How does a small protein get a grip on a surface crowded with positive charge? That is the problem here. The target is the bacterial large ribosomal subunit protein uL18, which binds 5S ribosomal RNA in the ribosome. The binder is a nanobody, a single antibody domain that reaches out mainly through three loops: CDR1, CDR2 and CDR3. Lysines line much of the helix it faces, but a few greasy residues and acids sit among them, and a polar strand and loop lie alongside. Which side chains belong against each? Structures and verdicts alike are computed from models, and no experiment has yet tested any of them.

Target sequence: MSTRLIKKNRSKKKLDYDQHVVVVYRSNKNIVAQLIEPKTKKTLATANSYQEKGTKIERSTKVGLKMADIIKKKKITKVLFDRNGYLYHGRVKALAESIRENNVNI

Starting binder sequence: QVQLVESGGGLVQAGGSLRLSCAASGSSIDNYFMGWYRQAPGKQRDFLAVIGSTGPTAYADSVKGRFTISRDNAKNTAYLQMNSLKVEDTAVYYCAAESIDRPGLYYWGQGTQVTVSS

The two are predicted to dock like this:
Amino acid sequence: MSTRLIKKNRSKKKLDYDQHVVVVYRSNKNIVAQLIEPKTKKTLATANSYQEKGTKIERSTKVGLKMADIIKKKKITKVLFDRNGYLYHGRVKALAESIRENNVNI
Amino acid sequence: QVQLVESGGGLVQAGGSLRLSCAASGSSIDNYFMGWYRQAPGKQRDFLAVIGSTGPTAYADSVKGRFTISRDNAKNTAYLQMNSLKVEDTAVYYCAAESIDRPGLYYWGQGTQVTVSS
Repeated sequence: MSTRLIKKNRSKKKLDYDQHVVVVYRSNKNIVAQLIEPKTKKTLATANSYQEKGTKIERSTKVGLKMADIIKKKKITKVLFDRNGYLYHGRVKALAESIRENNVNI
Repeated sequence: QVQLVESGGGLVQAGGSLRLSCAASGSSIDNYFMGWYRQAPGKQRDFLAVIGSTGPTAYADSVKGRFTISRDNAKNTAYLQMNSLKVEDTAVYYCAAESIDRPGLYYWGQGTQVTVSS
């Protein structure tokens, strides 16, 4: 295996490290999205379903909307989506698709 | 801290349209998620639509494609355009403002009645 492939993989990790990330946390009743600053890993903003009304899918869609609005207000143009080990379906998918439908590149 | 007043409700025939307005005072809506909810007698308040300060929107499945939320920050007002109204849309409609900086802090209007006749 060449050193070029190793350098390419390290470059991908550095790019991921240098990007803002939306990370998802899911419980039985709620879903949370956190916007993470690159390098420092500080949480810049949080959107959650705690006070939201509606079905679990509708509440997740609203969390995605709130996160998309925050990202746009902060003028962040590209964000990585971290499903945090959850499968990409149901509430996690609804949240992510809401961000994408509101024109945030994830 | 923000006060919300809904208007534009009334009696309308099924298939008709109404436009609701939510005028805000006391604070600018610039830092609020603006939303619409409704409550039929004896039922819980249901989510309908929400719009972020930069334009993102989301809708309940029951109204998607029929209802459109909008906002005009210069007029400090949010709107709900309701088309293809059905008898089951009969309810009191509430405007809500949720603080972007303090999630979970909601301010509510007193509501406006919408009645859809068959």

Residues are counted straight along each chain, not by an antibody scheme. On the target, Lys62, Lys66, Lys72 and Lys73 bring positive charge, Leu65, Ala68 and Ile70 bring grease, and Asp69 and Glu52 bring negative charge. In the starting model, the binder's CDR2 lies over the helix, CDR1 adds Phe33, and CDR3 sets Glu98 by Lys66 and Tyr106 by Glu52. Each step makes two swaps at once in the best design so far, called the baseline.

## Step 1: p.Ser28Thr and p.Pro56Leu

Does pairing p.Ser28Thr in CDR1 with p.Pro56Leu in CDR2 weaken or strengthen binding to the target?

Prediction: it strengthens, and the pair becomes the new baseline. Residue 28 has no steady target contact before or after. Leu56 touches the same target residues as Pro56 did: Leu65, Ala68, Asp69, Lys72 and Asn102. Perhaps leucine's larger, greasy side chain covers this patch better, but the contact list alone doesn't prove it.

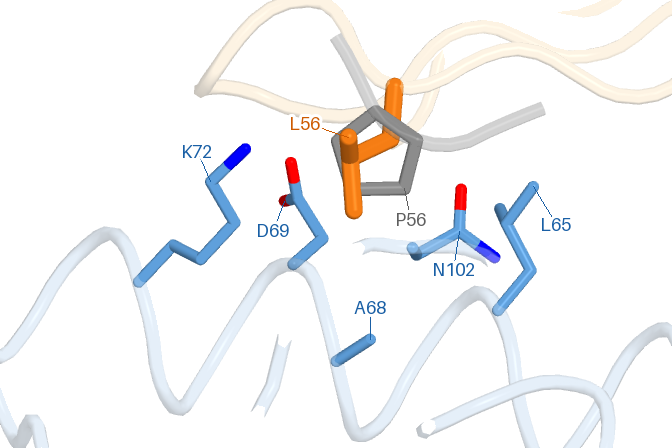
Close-up of p.Pro56Leu, with the old side chain in gray, the new one in orange and the target's Leu65, Ala68, Asp69, Lys72 and Asn102 in blue. Dashes in these pictures mark polar contacts in a single prediction; a bond that most other predictions lack is treated as absent in the text.

## Step 2: p.Leu56Gly and p.Tyr106Phe

Weaker or stronger: the binder with p.Leu56Gly in CDR2 and p.Tyr106Phe in CDR3?

Prediction: weaker, so the baseline stands. Leu56 covers five target residues; Gly56 only grazes Leu65 and Asn102. Phe106 also has a lighter hold on the target's Gln51 than Tyr106 has. A likely reason is that glycine has no side chain to lay over the greasy patch, though the swap at 106 may share the blame.

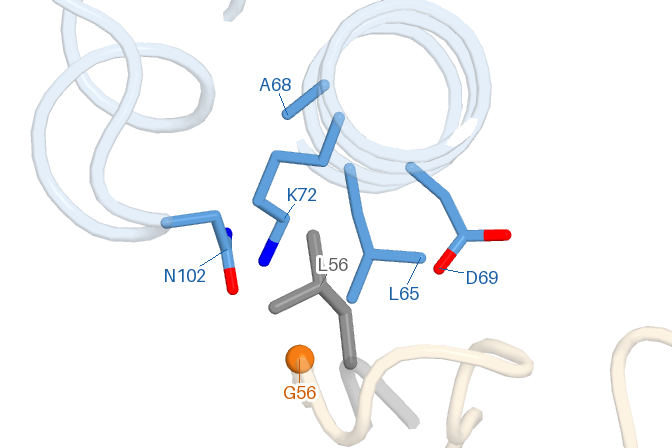
Close-up of p.Leu56Gly, with the target's Leu65, Ala68, Asp69, Lys72 and Asn102.

## Step 3: p.Leu56Trp and p.Gly104Gln

Tighter or looser binding after p.Leu56Trp in CDR2 and p.Gly104Gln in CDR3?

Prediction: much looser, and the baseline stays. The model doesn't settle on one way for this variant to sit, so its new contacts can't be read. What is at stake is Leu56's cover over the helix and Gly104's slight touch on Gln51. Tryptophan may simply be too bulky for the space leucine fills, but the two swaps can't be separated.

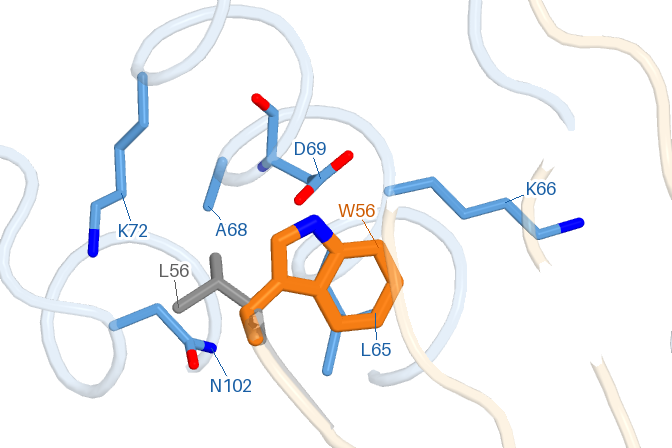
Close-up of p.Leu56Trp, laid onto the earlier design's pose, with the target's Leu65, Lys66, Ala68, Asp69, Lys72 and Asn102.

## Step 4: p.Leu56Pro and p.Pro103Ile

Does p.Leu56Pro in CDR2, which restores the starting residue, together with p.Pro103Ile in CDR3, weaken or strengthen binding to the target?

Prediction: it weakens, by a wide margin, and the baseline is kept. Pro56 keeps Leu65, Asp69 and Asn102 but loses Ala68 and Lys72. Ile103 is left with a faint touch on Thr46, where Pro103 had a firm one. The smaller proline probably covers less of the patch, yet the size of the drop can't be pinned on either swap.

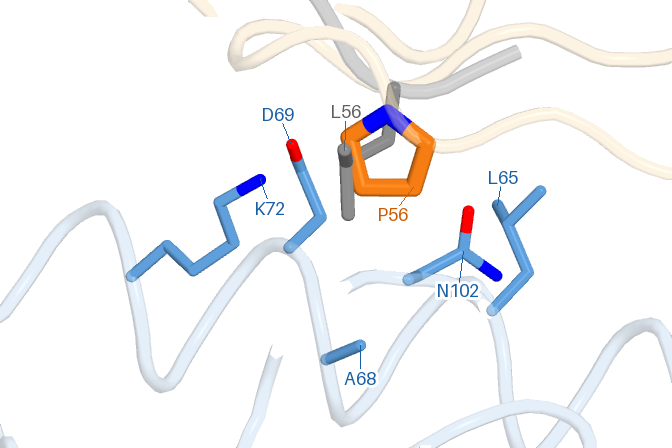
Close-up of p.Leu56Pro, with the target's Leu65, Ala68, Asp69, Lys72 and Asn102.

## Step 5: p.Phe33Met and p.Tyr106Glu

Weaker or stronger: the binder with p.Phe33Met in CDR1 and p.Tyr106Glu in CDR3?

Prediction: far weaker, and the baseline remains. Phe33 lies against the target's Lys66, Asp69 and Ile70; Met33 keeps only Lys66. Glu106 just brushes Gln51, which Tyr106 holds more firmly. Thr54 and Leu56 lose contacts on the helix as well. Losing phenylalanine's broad aromatic face may explain part of this, but either swap could matter more.

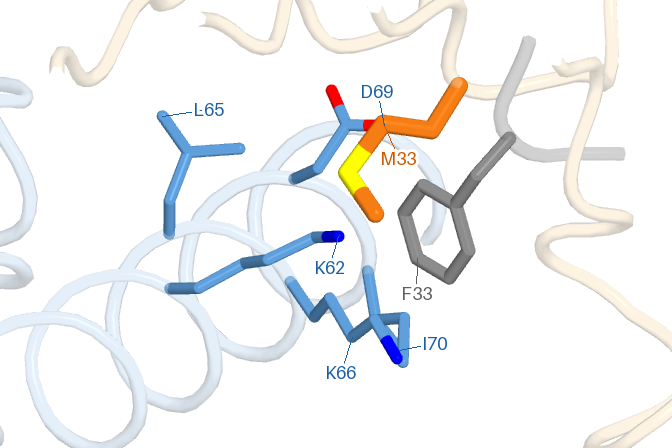
Close-up of p.Phe33Met, with the target's Lys62, Leu65, Lys66, Asp69 and Ile70.

## Step 6: p.Phe33Trp and p.Glu98Arg

Tighter or looser binding after p.Phe33Trp in CDR1 and p.Glu98Arg in CDR3?

Prediction: much looser, so the baseline holds. No dependable placement emerges from the model, and only the old contacts can guide us. Glu98 forms a salt bridge with the target's Lys66, despite sitting near the like-charged Glu52. Arginine reverses that charge, so it would likely repel Lys66. Whether Trp33 also does harm can't be told.

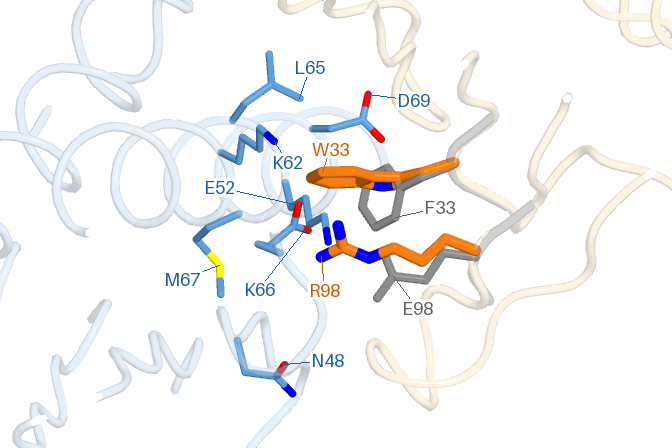
Close-up of p.Phe33Trp and p.Glu98Arg, laid onto the earlier design's pose, with the target's Asn48, Glu52, Lys62, Leu65, Lys66, Met67 and Asp69.

## Step 7: p.Thr54Tyr and p.Pro103Thr

Does p.Thr54Tyr in CDR2 with p.Pro103Thr in CDR3 weaken or strengthen binding to the target?

Prediction: it weakens, and heavily; the baseline is unchanged. Thr54 hydrogen-bonds to the target's Asp69 and touches Lys72 and Lys73, while Pro103 rests on Thr46. The new arrangement is too uncertain to show what replaces these. Tyrosine is far larger than threonine and may not fit so close to the helix, but the second swap clouds the verdict.

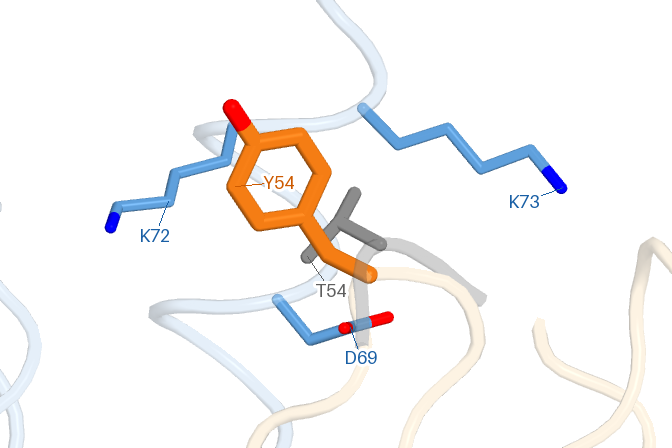
Close-up of p.Thr54Tyr, with the target's Asp69, Lys72 and Lys73.

## Step 8: p.Thr57Leu and p.Pro103Glu

Weaker or stronger: the binder with p.Thr57Leu in CDR2 and p.Pro103Glu in CDR3?

Prediction: much weaker, and the baseline carries on. Residue 57 has only a faint touch on Leu65, before and after. Glu103 keeps Thr46 and even gains Asn48, with a hydrogen bond. On contacts alone this should look promising, so they don't explain the drop. A longer contact list is no guarantee of better predicted binding.

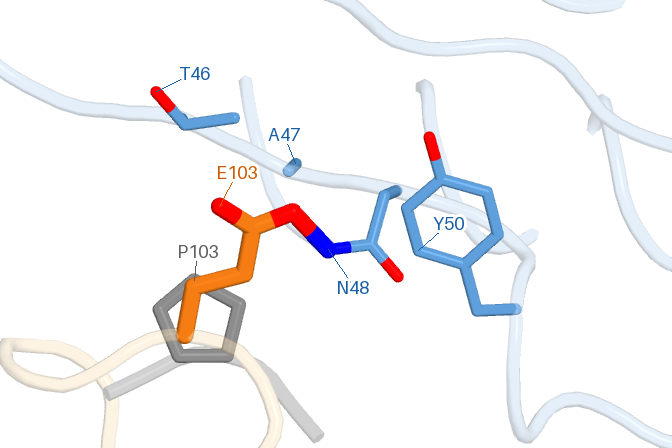
Close-up of p.Pro103Glu, with the target's Thr46, Ala47, Asn48 and Tyr50.

## Step 9: p.Gly52Ser and p.Tyr106Phe

Tighter or looser binding after p.Gly52Ser in CDR2 and p.Tyr106Phe in CDR3?

Prediction: looser, and the baseline stays put. Ser52 gains a hydrogen bond to the target's Asp69, where Gly52 had only a slight touch. But the whole modelled binder shifts: Asp30 and Asn31 lose their hydrogen bonds to Lys73, and Phe33 leaves Ile70. The new bond seems not to repay those losses. Phe106 lacks tyrosine's polar group, which may also count.

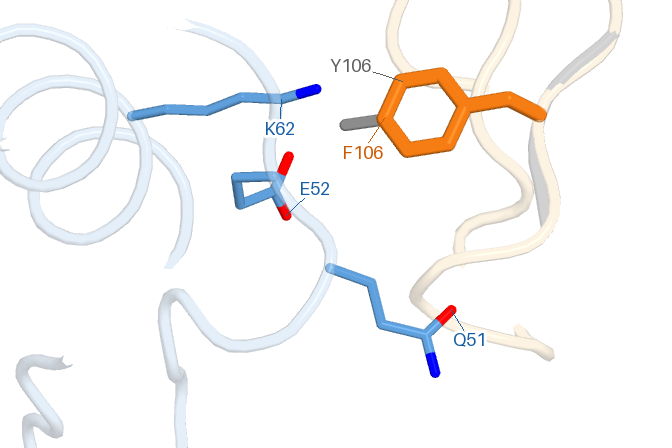
Close-up of p.Tyr106Phe, with the old binder laid onto the new pose and the target's Gln51, Glu52 and Lys62.

## Step 10: p.Leu56Arg and p.Ile100Leu

Does p.Leu56Arg in CDR2 with p.Ile100Leu in CDR3 weaken or strengthen binding to the target?

Prediction: it weakens, by a large step, and the baseline is retained. Leu56 covers the patch from Leu65 to Asn102, and Ile100 rests on Ile70; the variant's own contacts are too unsure to interpret. Arginine puts positive charge near the target's Lys72, a probable source of repulsion. The part played by Leu100 stays open.

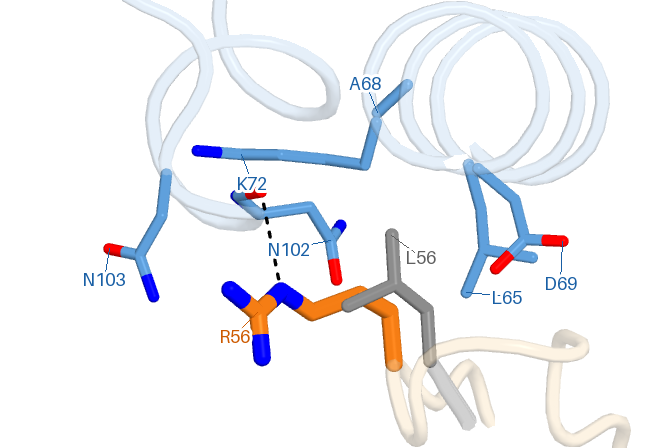
Close-up of p.Leu56Arg, with the target's Leu65, Ala68, Asp69, Lys72, Asn102 and Asn103.

## Step 11: p.Gly52Pro and p.Thr57Ser

Weaker or stronger: the binder with p.Gly52Pro and p.Thr57Ser, both in CDR2?

Prediction: far weaker, so the baseline survives. Both original residues make only slight contact, Gly52 with the target's Asp69 and Thr57 with Leu65, so lost contacts can't account for much. The model gives no firm placement either. Proline is rigid where glycine is flexible, so it may disturb the loop that carries Ser53 and Thr54.

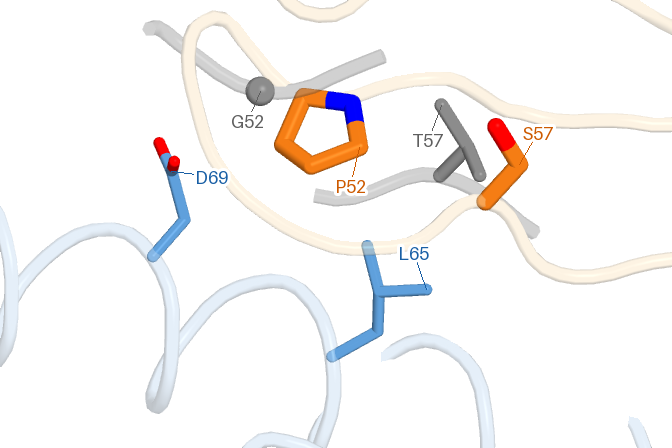
Close-up of p.Gly52Pro and p.Thr57Ser, with the target's Leu65 and Asp69.

## Step 12: p.Ser99Asn and p.Arg102Glu

Tighter or looser binding after p.Ser99Asn and p.Arg102Glu, both in CDR3?

Prediction: tighter, and this pair joins the baseline. Neither position steadily touches the target, before or after. Nearby, Tyr106 gains hydrogen bonds to the target's Glu52 and Lys66, while Ser53 loses its contact with Lys73. Replacing a positive charge with a negative one may suit a lysine-rich surface even at a distance, but the contacts can't confirm it.

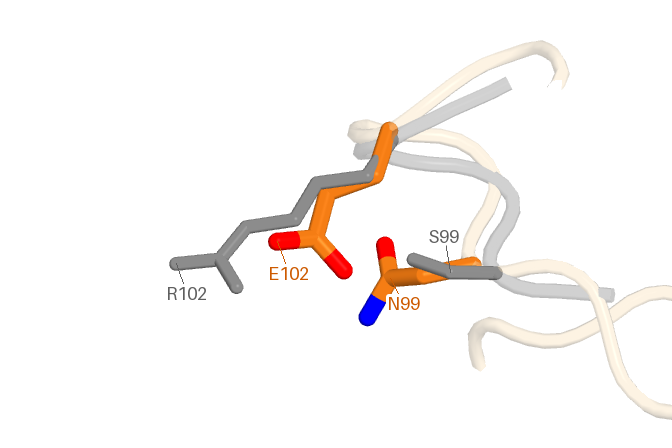
Close-up of p.Ser99Asn and p.Arg102Glu, where no target residue is close enough to be drawn.

## Step 13: p.Gly104Tyr and p.Tyr106Arg

Does p.Gly104Tyr with p.Tyr106Arg, both in CDR3, weaken or strengthen binding to the target?

Prediction: it strengthens, and the pair enters the baseline. Gly104 only skims Asn48 and Gln51; Tyr104 lies against Asn48 and Tyr50, and its backbone hydrogen-bonds to Gln51. Arg106 trades Tyr106's hydrogen bonds for a salt bridge with Glu52, and its side chain bonds to Gln51's backbone. Opposite charges meeting at Glu52 probably help, despite Lys66 nearby. The two gains can't be weighed separately.

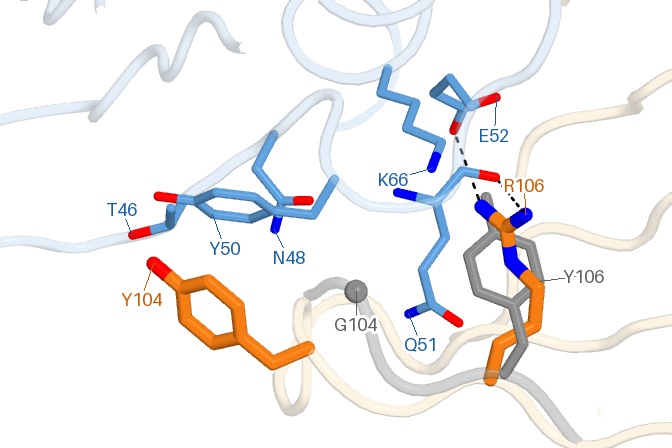
Close-up of p.Tyr106Arg and p.Gly104Tyr, with the target's Thr46, Asn48, Tyr50, Gln51, Glu52 and Lys66.

## Step 14: p.Ser53Lys and p.Thr54Lys

Weaker or stronger: the binder with p.Ser53Lys and p.Thr54Lys, both in CDR2?

Prediction: much weaker, and the baseline is untouched. Ser53 and Thr54 each hydrogen-bond to the target's Asp69 and sit beside Lys73. The lysine pair finds no reliable position in the model. Asp69 might welcome one positive charge, but two more beside Lys72 and Lys73 likely bring repulsion.

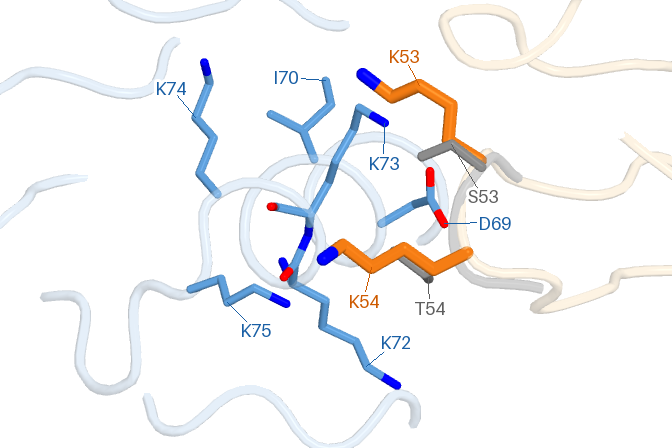
Close-up of p.Thr54Lys and p.Ser53Lys, laid onto the earlier design's pose, with the target's Asp69, Ile70, Lys72, Lys73, Lys74 and Lys75.

## Step 15: p.Asn31Thr and p.Ser53Arg

Tighter or looser binding after p.Asn31Thr in CDR1 and p.Ser53Arg in CDR2?

Prediction: looser by a wide margin, and the baseline endures. Arg53 does form a salt bridge with the target's Asp69, but Ser53's hydrogen bonds there disappear. Asp30 loses its backbone bond to Lys73, and Phe33 leaves Ile70. Arginine's bulk and charge seem a poor trade for a small serine here, though Thr31 also gives up a light touch on Lys73.

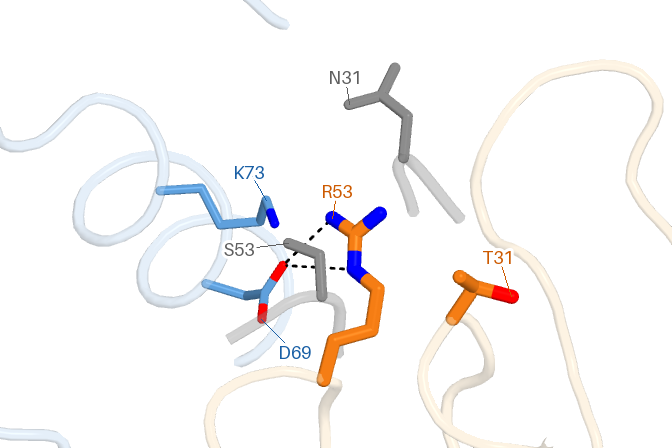
Close-up of p.Ser53Arg and p.Asn31Thr, with the target's Asp69 and Lys73.

## Step 16: p.Ala58Tyr and p.Pro103Asp

Does p.Ala58Tyr in CDR2 with p.Pro103Asp in CDR3 weaken or strengthen binding to the target?

Prediction: it weakens, and the baseline persists. Tyr58 gains contact with the target's Thr61 and Lys62, where Ala58 only skims Leu65. Asp103, however, keeps just a trace of Pro103's hold on Thr46 and loses the backbone hydrogen bond to Asn48. Its neighbour Tyr104 also comes away from Asn48 and Tyr50. Those losses in CDR3 may outweigh the gain in CDR2.

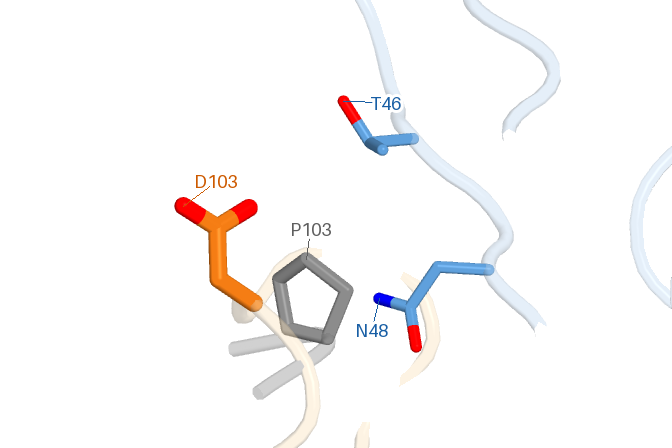
Close-up of p.Pro103Asp, with the target's Thr46 and Asn48.

## Step 17: p.Tyr104Glu and p.Arg106Ser

Weaker or stronger: the binder with p.Tyr104Glu and p.Arg106Ser, both in CDR3?

Prediction: far weaker, so the baseline is preserved. Glu104 has no steady contact, where Tyr104 reaches Asn48, Tyr50 and Gln51. Ser106 only brushes Gln51, and Arg106's salt bridge with Glu52 is gone. Serine is short and uncharged, so it can't replace that bridge. How the loss divides between the two positions is unknown.

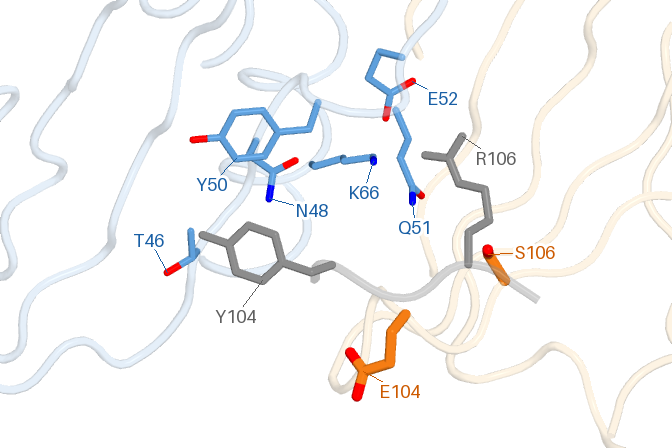
Close-up of p.Arg106Ser and p.Tyr104Glu, with the target's Thr46, Asn48, Tyr50, Gln51, Glu52 and Lys66.

## Step 18: p.Thr57Ser and p.Glu98Asn

Tighter or looser binding after p.Thr57Ser in CDR2 and p.Glu98Asn in CDR3?

Prediction: much looser, and the baseline is not replaced. Residue 57 grazes Leu65 either way. Asn98 touches Gln51 and Lys66 only lightly, and the salt bridge between Glu98 and Lys66 is lost. Asparagine carries no charge to offer that lysine, the likeliest reason here. Tyr104's backbone bond to Gln51 goes too.

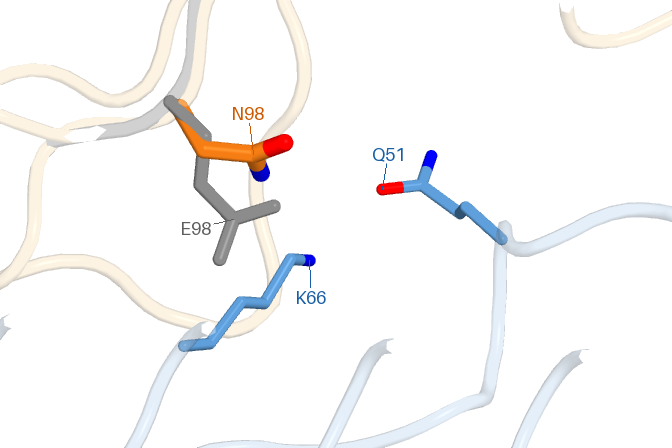
Close-up of p.Glu98Asn, with the target's Gln51 and Lys66.

## The design that stands

The best design overall is the baseline set in step 13, predicted to bind far better than the start. It carries p.Ser28Thr, p.Pro56Leu, p.Ser99Asn, p.Arg102Glu, p.Gly104Tyr and p.Tyr106Arg.

Final binder sequence: QVQLVESGGGLVQAGGSLRLSCAASGSTIDNYFMGWYRQAPGKQRDFLAVIGSTGLTAYADSVKGRFTISRDNAKNTAYLQMNSLKVEDTAVYYCAAENIDEPYLRYWGQGTQVTVSS

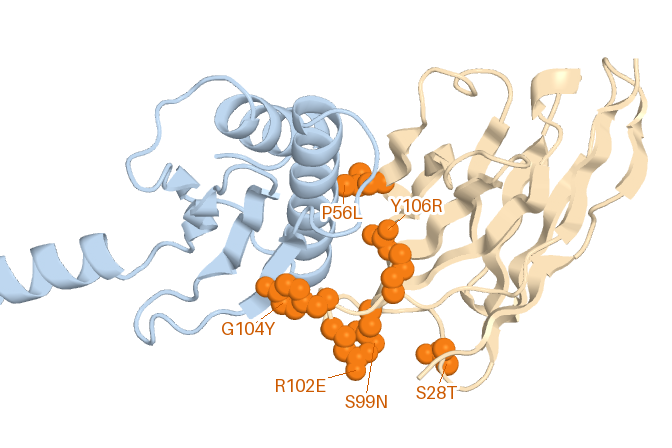
The whole final complex, with the target in pale blue, the binder in pale orange and the side chains that differ from the start as orange spheres.

## What this target wants from a binder

Over the helix, the predictions favor a mid-sized greasy side chain at 56: leucine is kept, while glycine, proline, tryptophan and arginine all do worse, each with a partner swap. Beside it, small polar residues at 53 and 54 suit Asp69, and the larger or positively charged replacements tried there fare badly. Phenylalanine at 33 is favored over methionine and tryptophan, though neither was tried alone.

Along the strand and loop, the predictions favor a negative residue at 98 for Lys66, tyrosine at 104 for Asn48 and Tyr50, and arginine at 106 for Glu52. Proline at 103 outlasts isoleucine, threonine, glutamate and aspartate, again always in pairs. Glycine at 52 likewise outlasts serine and proline.

What should a designer avoid? Chiefly, positive charge set beside the helix lysines, bulk where a small residue already fits, and trust in a single new bond when older contacts slip away. Because every step joins two swaps, these are leanings at each position rather than proofs.